Binding a surface of strands and helices on SecB

A binder for SecB, the preprotein translocase subunit from Parapedobacter koreensis, faces a chemically mixed site. Strands, loops and helices place nonpolar side chains beside charged ones, and any polar group that gives up water on binding needs a new partner. The structures and binding changes described here are a model's predictions, not observations.

Target sequence: MDLAEFALVNQQYKFTPPDEDKIDVGALVDQYEIDIDFSINTQDNIRFQVYVAIGVNKNGALPGYAISSEGVGFFDFSKAADISKKEKGEFLQFSGISICINQMRGIIATLTSNGPFGKYLLPSIDVNDLLSEKLKAISKGGAKSPKASKTSPKK

Starting binder, an 88-residue miniprotein: HSEEELKEIIVNLLKIYVEEWKESGNGGVFPLPNEDGGPGSFLMAPESDEFNEEEVIEDIREYLEDVKLFSEEEKEEVIREIRELLNQ

The two are predicted to dock like this:
Amino acid sequence: MDLAEFALVNQQYKFTPPDEDKIDVGALVDQYEIDIDFSINTQDNIRFQVYVAIGVNKNGALPGYAISSEGVGFFDFSKAADISKKEKGEFLQFSGISICINQMRGIIATLTSNGPFGKYLLPSIDVNDLLSEKLKAISKGGAKSPKASKTSPKK
Amino acid sequence: HSEEELKEIIVNLLKIYVEEWKESGNGGVFPLPNEDGGPGSFLMAPESDEFNEEEVIEDIREYLEDVKLFSEEEKEEVIREIRELLNQ
Repeated sequence: MDLAEFALVNQQYKFTPPDEDKIDVGALVDQYEIDIDFSINTQDNIRFQVYVAIGVNKNGALPGYAISSEGVGFFDFSKAADISKKEKGEFLQFSGISICINQMRGIIATLTSNGPFGKYLLPSIDVNDLLSEKLKAISKGGAKSPKASKTSPKK
Repeated sequence: HSEEELKEIIVNLLKIYVEEWKESGNGGVFPLPNEDGGPGSFLMAPESDEFNEEEVIEDIREYLEDVKLFSEEEKEEVIREIRELLNQ
């Protein structure tokens, strides 16, 4: 029950110079809005696809970085014969999402390493907060597809 | 902290789960609230390769038992509503 593969499936990057000559870059980037969405999909309850979409100041409300990234983690339970359906769900919801966010943290750090403000590291993400926000989003979205795209480049 | 509001949210989420599964035939891990309204509970896609209404109903029944917010009469009412959705 390990991450078999992680694939970046979409990435957008833009840098907007600040209007002011003197700026505290650290304070500015600390104000960036972080948007995270996810979905966990399967066709056979053995192989799972964890989709994660991360936005960093993606609406460009603040100067500096504006980033949108989407990735898919592939988890394979075929060698975990004694893991129950409930245990798979617990792992994917609490560990699988965090594993994928950590992959995206590395991707975004590399993306920004040569940027004008230097390397940007995603802050620590509380999975409980993320799940709570997802529950709210599903409830407000009504009866239609509450999850992100289910298309995967591999499976 | 309103128990009645949480019950309404849960019923709405269960209906969304059922409709999503009917439309796509696929699922995943569908998040659901705990007894206190926080995150941590969920429903999985059915294990059967074939559609099995009773598998879905049994999974929902287990969740309702685990969350401990619904009386036996309330659980039966929710299950009845879910069966109606499945048969539309």

Each variant is made from the best design so far and compared with it.

1. I16V is predicted to leave affinity essentially unchanged. In the binder's first helix, valine packs on target Ile138 and Gly142 just as isoleucine does, so the extra carbon appears dispensable. Ile16 stays.

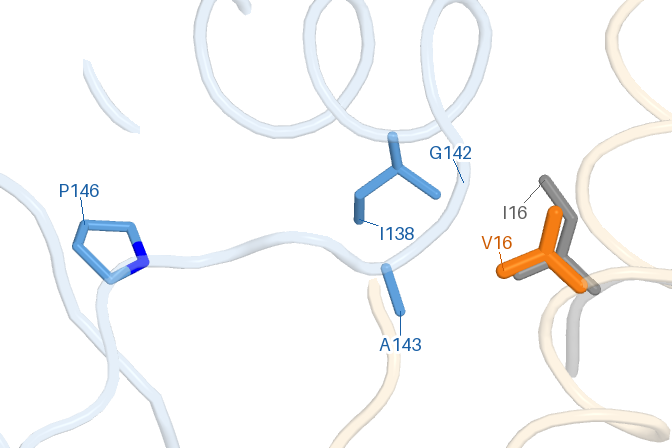
I16V near target Ile138 and Gly142, with the old side chain gray, the new one orange and target residues blue. Here and below, any dashes link polar atoms that lie close in one sampled model; the text counts only contacts that most of the models share.

2. L13W is expected to enhance affinity. Leucine, also in the first helix, touches only target Ile138, whereas tryptophan reaches Ser139 too, perhaps covering the target helix more fully. Contacts rearrange elsewhere: binder Val29 gains target Phe48, and binder Pro31 exchanges target Leu135 and Ile138 for Phe38. Trp13 is carried forward.

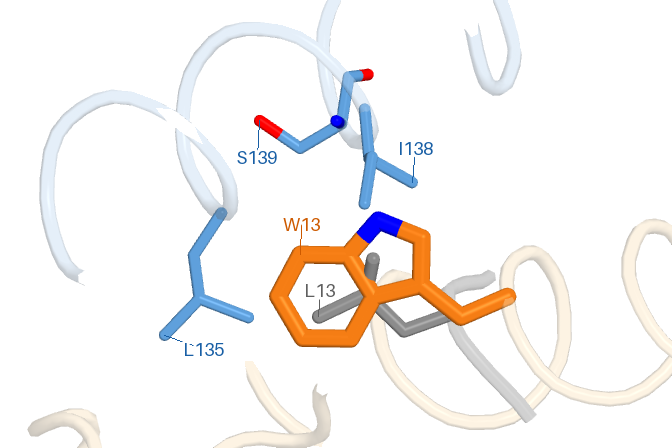
L13W with target Leu135, Ile138 and Ser139.

3. For P39L, the predicted effect is strongly negative. This binder loop proline rests on target Leu131. Leucine adds Asn128 and Leu135, but binder Pro31 loses target Phe38. Proline's ring restricts the backbone, and that restraint may be worth more than the added packing. Pro39 stays.

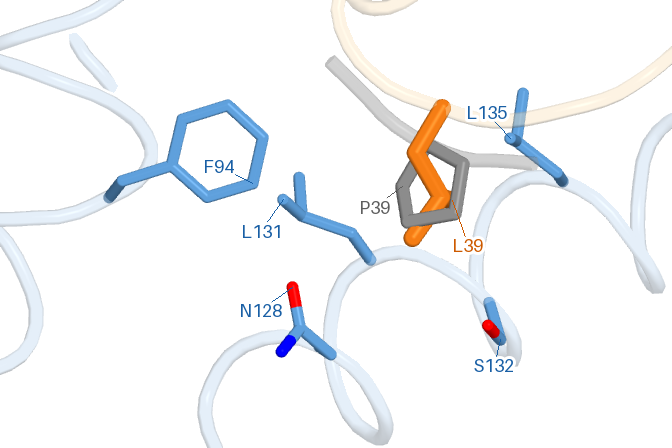
P39L with target Asn128, Leu131 and Leu135.

4. L85I is computed to be favorable. Neither side chain, in the binder's third helix, makes steady contact with the target. Binder Ile16 gains target Ser145 while binder Pro31 loses target Phe38, which does not explain the improvement; an indirect effect on the binder's fold is possible. Ile85 is adopted.

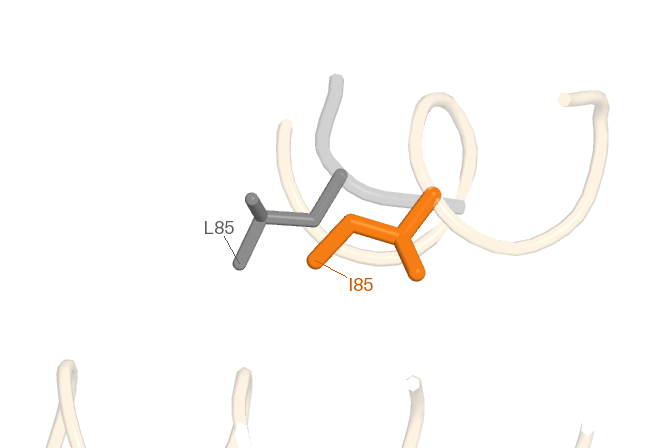
L85I, with no target residue close enough to be drawn.

5. E47R is expected to reduce affinity. Either binder loop residue packs on target Gln43 and forms a backbone hydrogen bond with it. However, the salt bridge between binder Glu55 and target Lys85 disappears, suggesting that the charge reversal disturbs the acidic surroundings of that lysine. Glu47 stays.

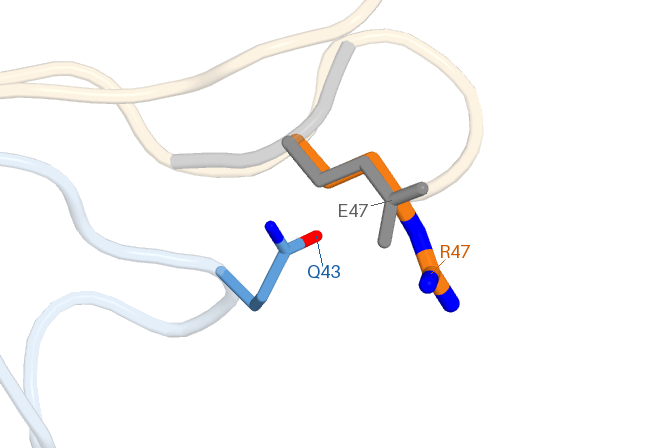
E47R beside target Gln43.

6. The predicted effect of N26D is neutral. In this binder loop, asparagine packs on target Lys150, whereas aspartate forms a salt bridge with Lys147. An ion pair with the target's lysine-rich tail may barely repay the loss of hydration. Asn26 is kept.

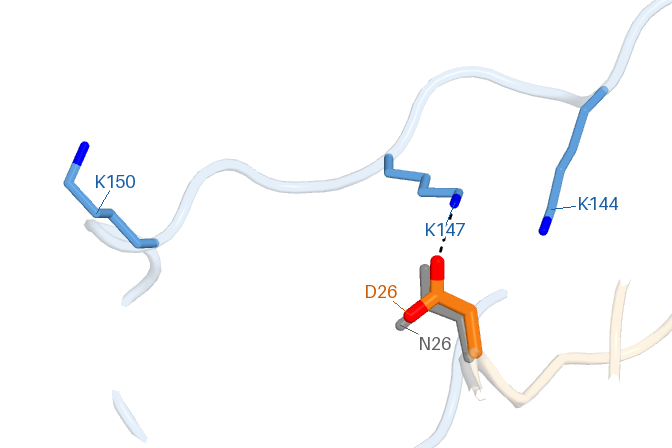
N26D with target Lys144, Lys147 and Lys150.

7. V29L is computed to be highly unfavorable. Valine, in the binder's first strand, pairs its backbone with target Ile40 and packs on Ile40 and Phe48. Leucine retains the Ile40 contacts but exchanges Phe48 for Gly89 and Gln93, while binder Phe42 loses target Lys86 and Gly89. The longer side chain seems to crowd its neighbor off the target helix. Val29 stays.

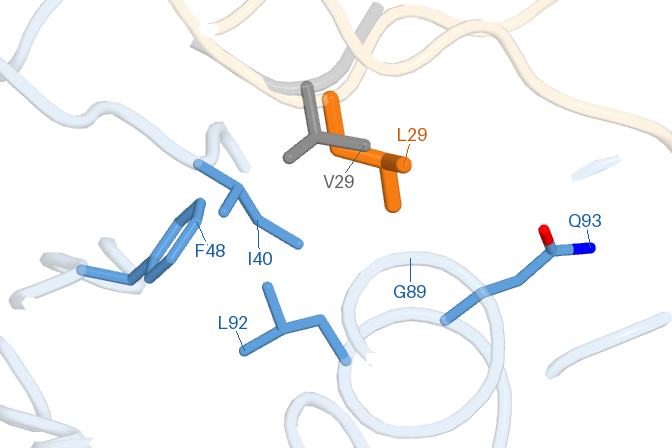
V29L among target Ile40, Phe48, Gly89 and Gln93.

8. P46N is expected to reduce affinity sharply. Both residues in this binder loop pack on target Asp44 and Asn45, and asparagine adds a backbone hydrogen bond to Asn45. These contacts do not account for the loss; proline may instead help to hold the loop in shape. Pro46 stays.

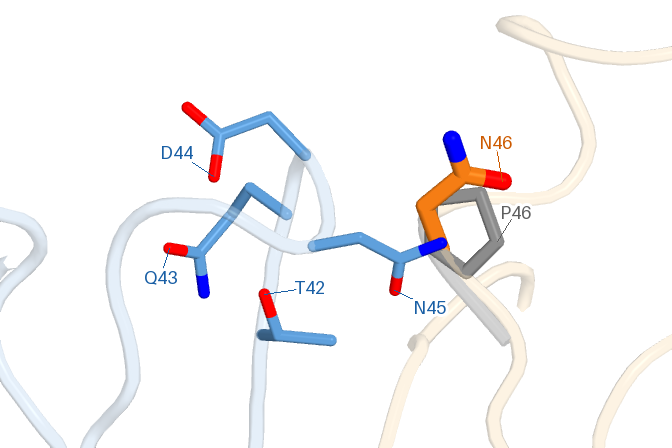
P46N beside target Asp44 and Asn45.

9. For N26Q/V29T, the predicted effect is strongly negative. Binder Gln26 only grazes the target's tail, where asparagine packed on Lys150. Thr29 keeps the backbone pairing and packing with target Ile40 but loses Phe48. A hydroxyl in place of a methyl plausibly suits this nonpolar spot poorly, although the two mutations are not separated here. The pair is discarded.

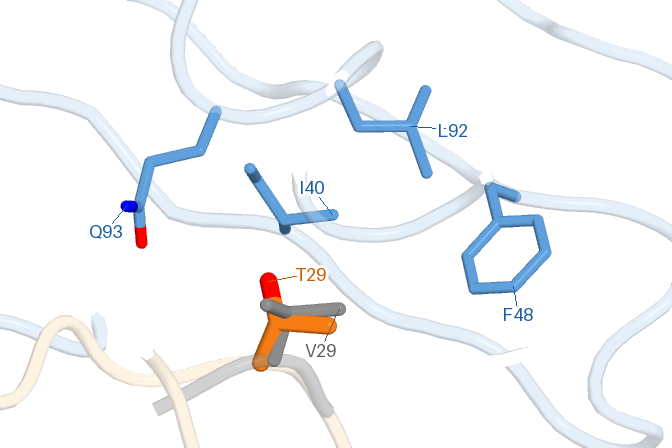
V29T with target Ile40, Phe48, Leu92 and Gln93.

10. E20N/P39L is computed to be very unfavorable. In the binder's first helix, Asn20 loses glutamate's contact with target Ser145. Leu39 packs on target Phe94 as well as Leu131. Since P39L alone fares badly in variant 3, it may be enough to explain the result, and the effect of Asn20 remains unknown. Neither is kept.

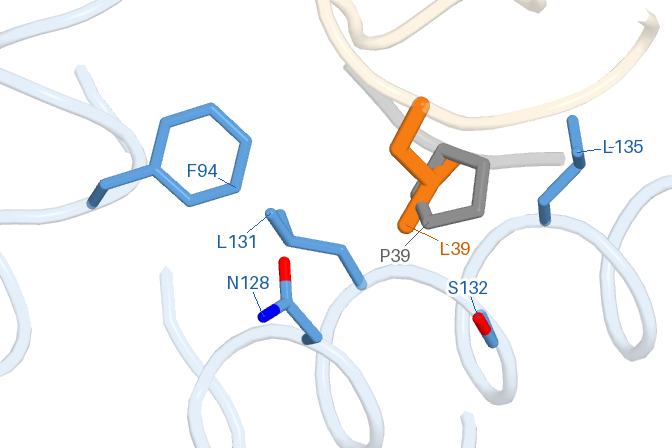
P39L with target Phe94, Leu131 and Leu135.

11. E20Q makes no appreciable difference to predicted affinity. Binder Glu20 packs on target Ser145, while glutamine merely brushes Pro146 and Ser149. Neither the charge nor that contact appears essential. Glu20 remains.

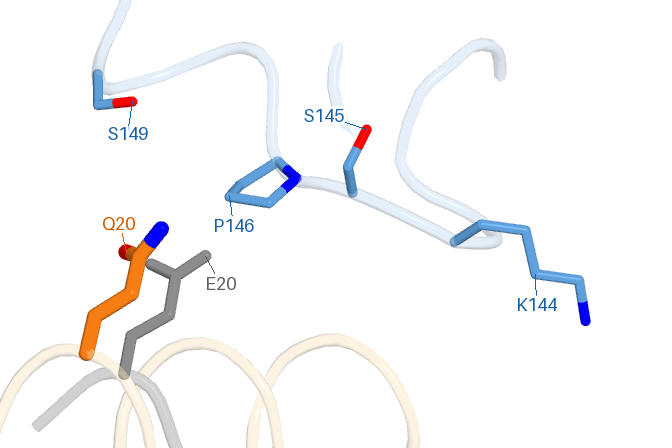
E20Q near target Ser145, Pro146 and Ser149.

12. W13L/M44F is expected to reduce affinity. Binder Leu13 still packs on target Ile138. In the binder's second strand, Met44 touches target Asn45, Phe48, Lys85 and Lys88, but phenylalanine finds no steady contact. A rigid ring may fit poorly where a flexible chain can bend. Because the variant also undoes the favorable L13W, the loss cannot be assigned to Phe44 alone. Both mutations are dropped.

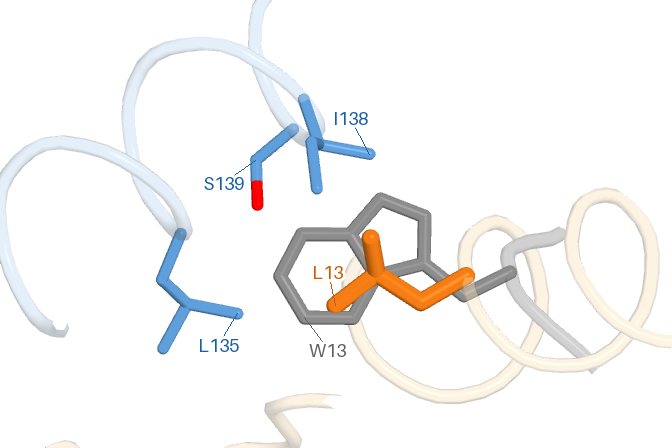
W13L with target Leu135, Ile138 and Ser139.

13. The predicted effect of E20P is negative. Proline preserves the contact with target Ser145, but binder Ile16 loses that serine and binder Asn26 loses target Lys150. Proline lacks a backbone NH and probably distorts the first helix, a cost that glutamine at this position avoids. Glu20 stays.

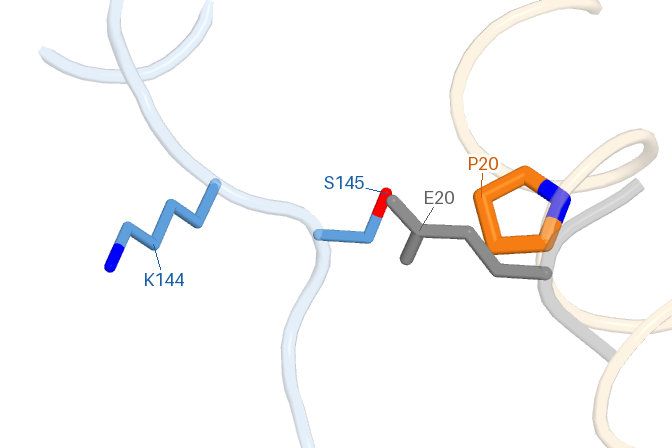
E20P beside target Lys144 and Ser145.

14. W13I/N26Q is computed to be favorable. Binder Ile13 packs on target Ile138 and Ser139, and binder Gln26 leaves the target's tail for Asn41 in a strand. Binder Tyr17 gains target Ile138, and binder Pro31 gains target Leu131 and Leu135. The smaller residue at 13 may let neighboring groups settle against the target helix, but neither mutation is tested alone. Both are carried forward.

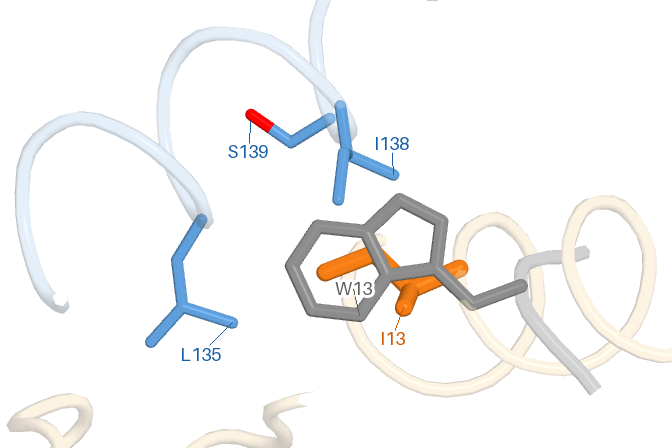
W13I with target Leu135, Ile138 and Ser139.

15. F42Y is expected to reduce affinity. Phenylalanine, in the binder's second strand, lies along target Lys85, Lys86, Gly89, Glu90 and Gln93. Tyrosine hydrogen-bonds to the backbone of Lys85 and Lys86 but no longer packs on Lys85 or Glu90. The new bonds apparently fail to repay the lost packing and the dehydration of the hydroxyl. Phe42 stays.

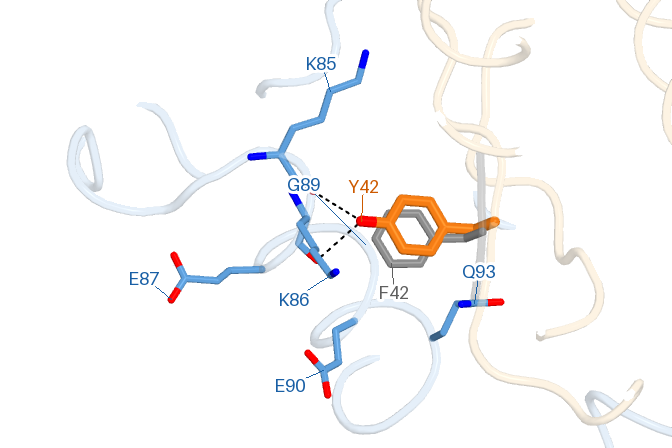
F42Y against target Lys85, Lys86, Gly89, Glu90 and Gln93.

16. For L32K, the predicted effect is strongly negative. Leucine, in the binder's first strand, has only a glancing contact with target Leu135, and lysine has no steady partner. The binder shifts on the target, with its Ile13 losing Ser139 and its Tyr17 losing Ile138. Leucine may support the binder's own nonpolar packing, where a charge would be costly. Leu32 stays.

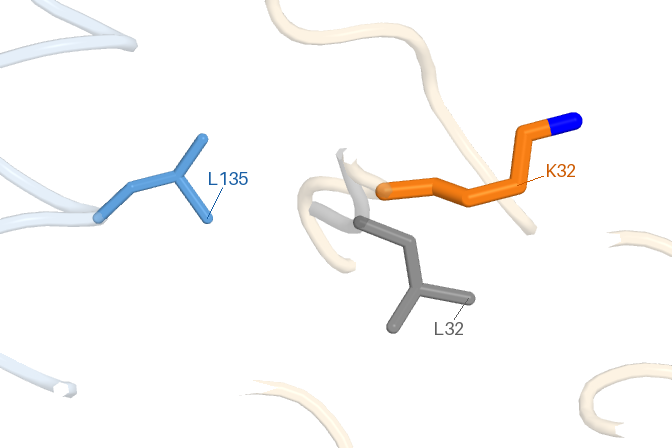
L32K near target Leu135.

17. E55R is computed to be highly unfavorable. Glutamate in the binder's second helix forms a salt bridge with target Lys85, whereas arginine makes no steady contact. The binder moves, and the backbone hydrogen bond between its Gly27 and target Thr42 is lost. Replacing attraction with repulsion is the likely cause. Glu55 stays.

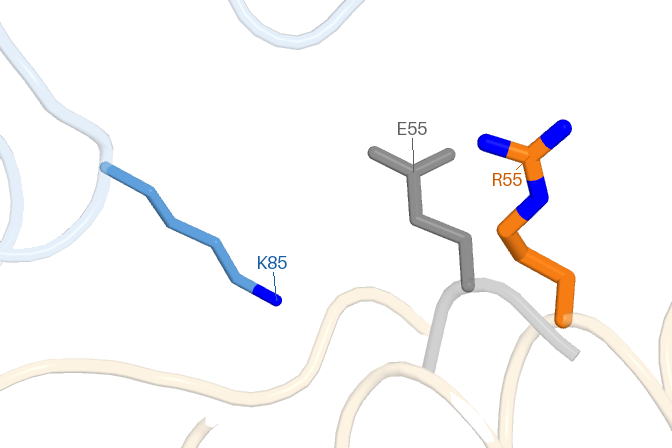
E55R near target Lys85.

The best design overall is variant 14, which differs from the start by L13I/N26Q/L85I. It is predicted to bind far better than the starting design, and its interface is modelled with confidence.

Final sequence: HSEEELKEIIVNILKIYVEEWKESGQGGVFPLPNEDGGPGSFLMAPESDEFNEEEVIEDIREYLEDVKLFSEEEKEEVIREIREILNQ

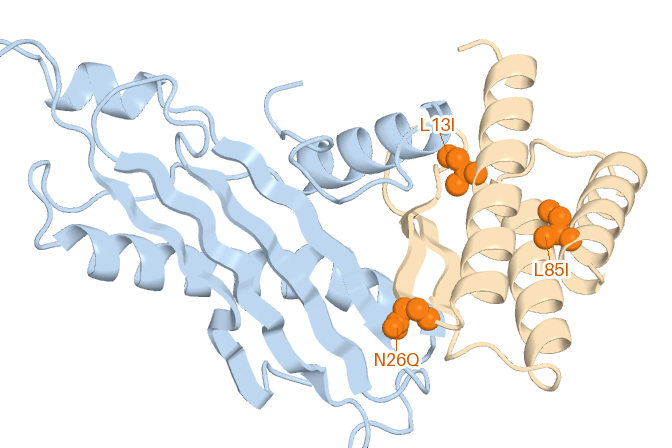
The final complex, with the target pale blue, the binder pale orange and side chains that differ from the start as orange spheres.

The predictions favor a binder whose backbone pairs with the target, from Gly27 to target Thr42, Val29 to target Ile40 and Glu47 to target Gln43. Position 29 suits a compact nonpolar side chain that reaches target Phe48. Position 42 suits phenylalanine lying over target Gly89, and flexible methionine at 44 fits among target Phe48, Lys85 and Lys88. Binder Ile13, Ile16 and Tyr17 cover target Ile138, with Ile13 favored in combination with Gln26, while binder Pro31 and Pro39 meet target Leu131. Target Lys85 calls for acidic partners, supplied by binder Glu55 and Asp59. Away from the interface, isoleucine is preferred to leucine at binder position 85.

Modest changes at binder positions 16, 20 and 26 are tolerated. The predictions argue against positive charge at 32, 47 or 55, leucine at 29, a hydroxyl on the ring at 42, proline at 20, and the tested replacements for the loop prolines at 39 and 46. An added contact or hydrogen bond does not by itself improve predicted affinity at this site.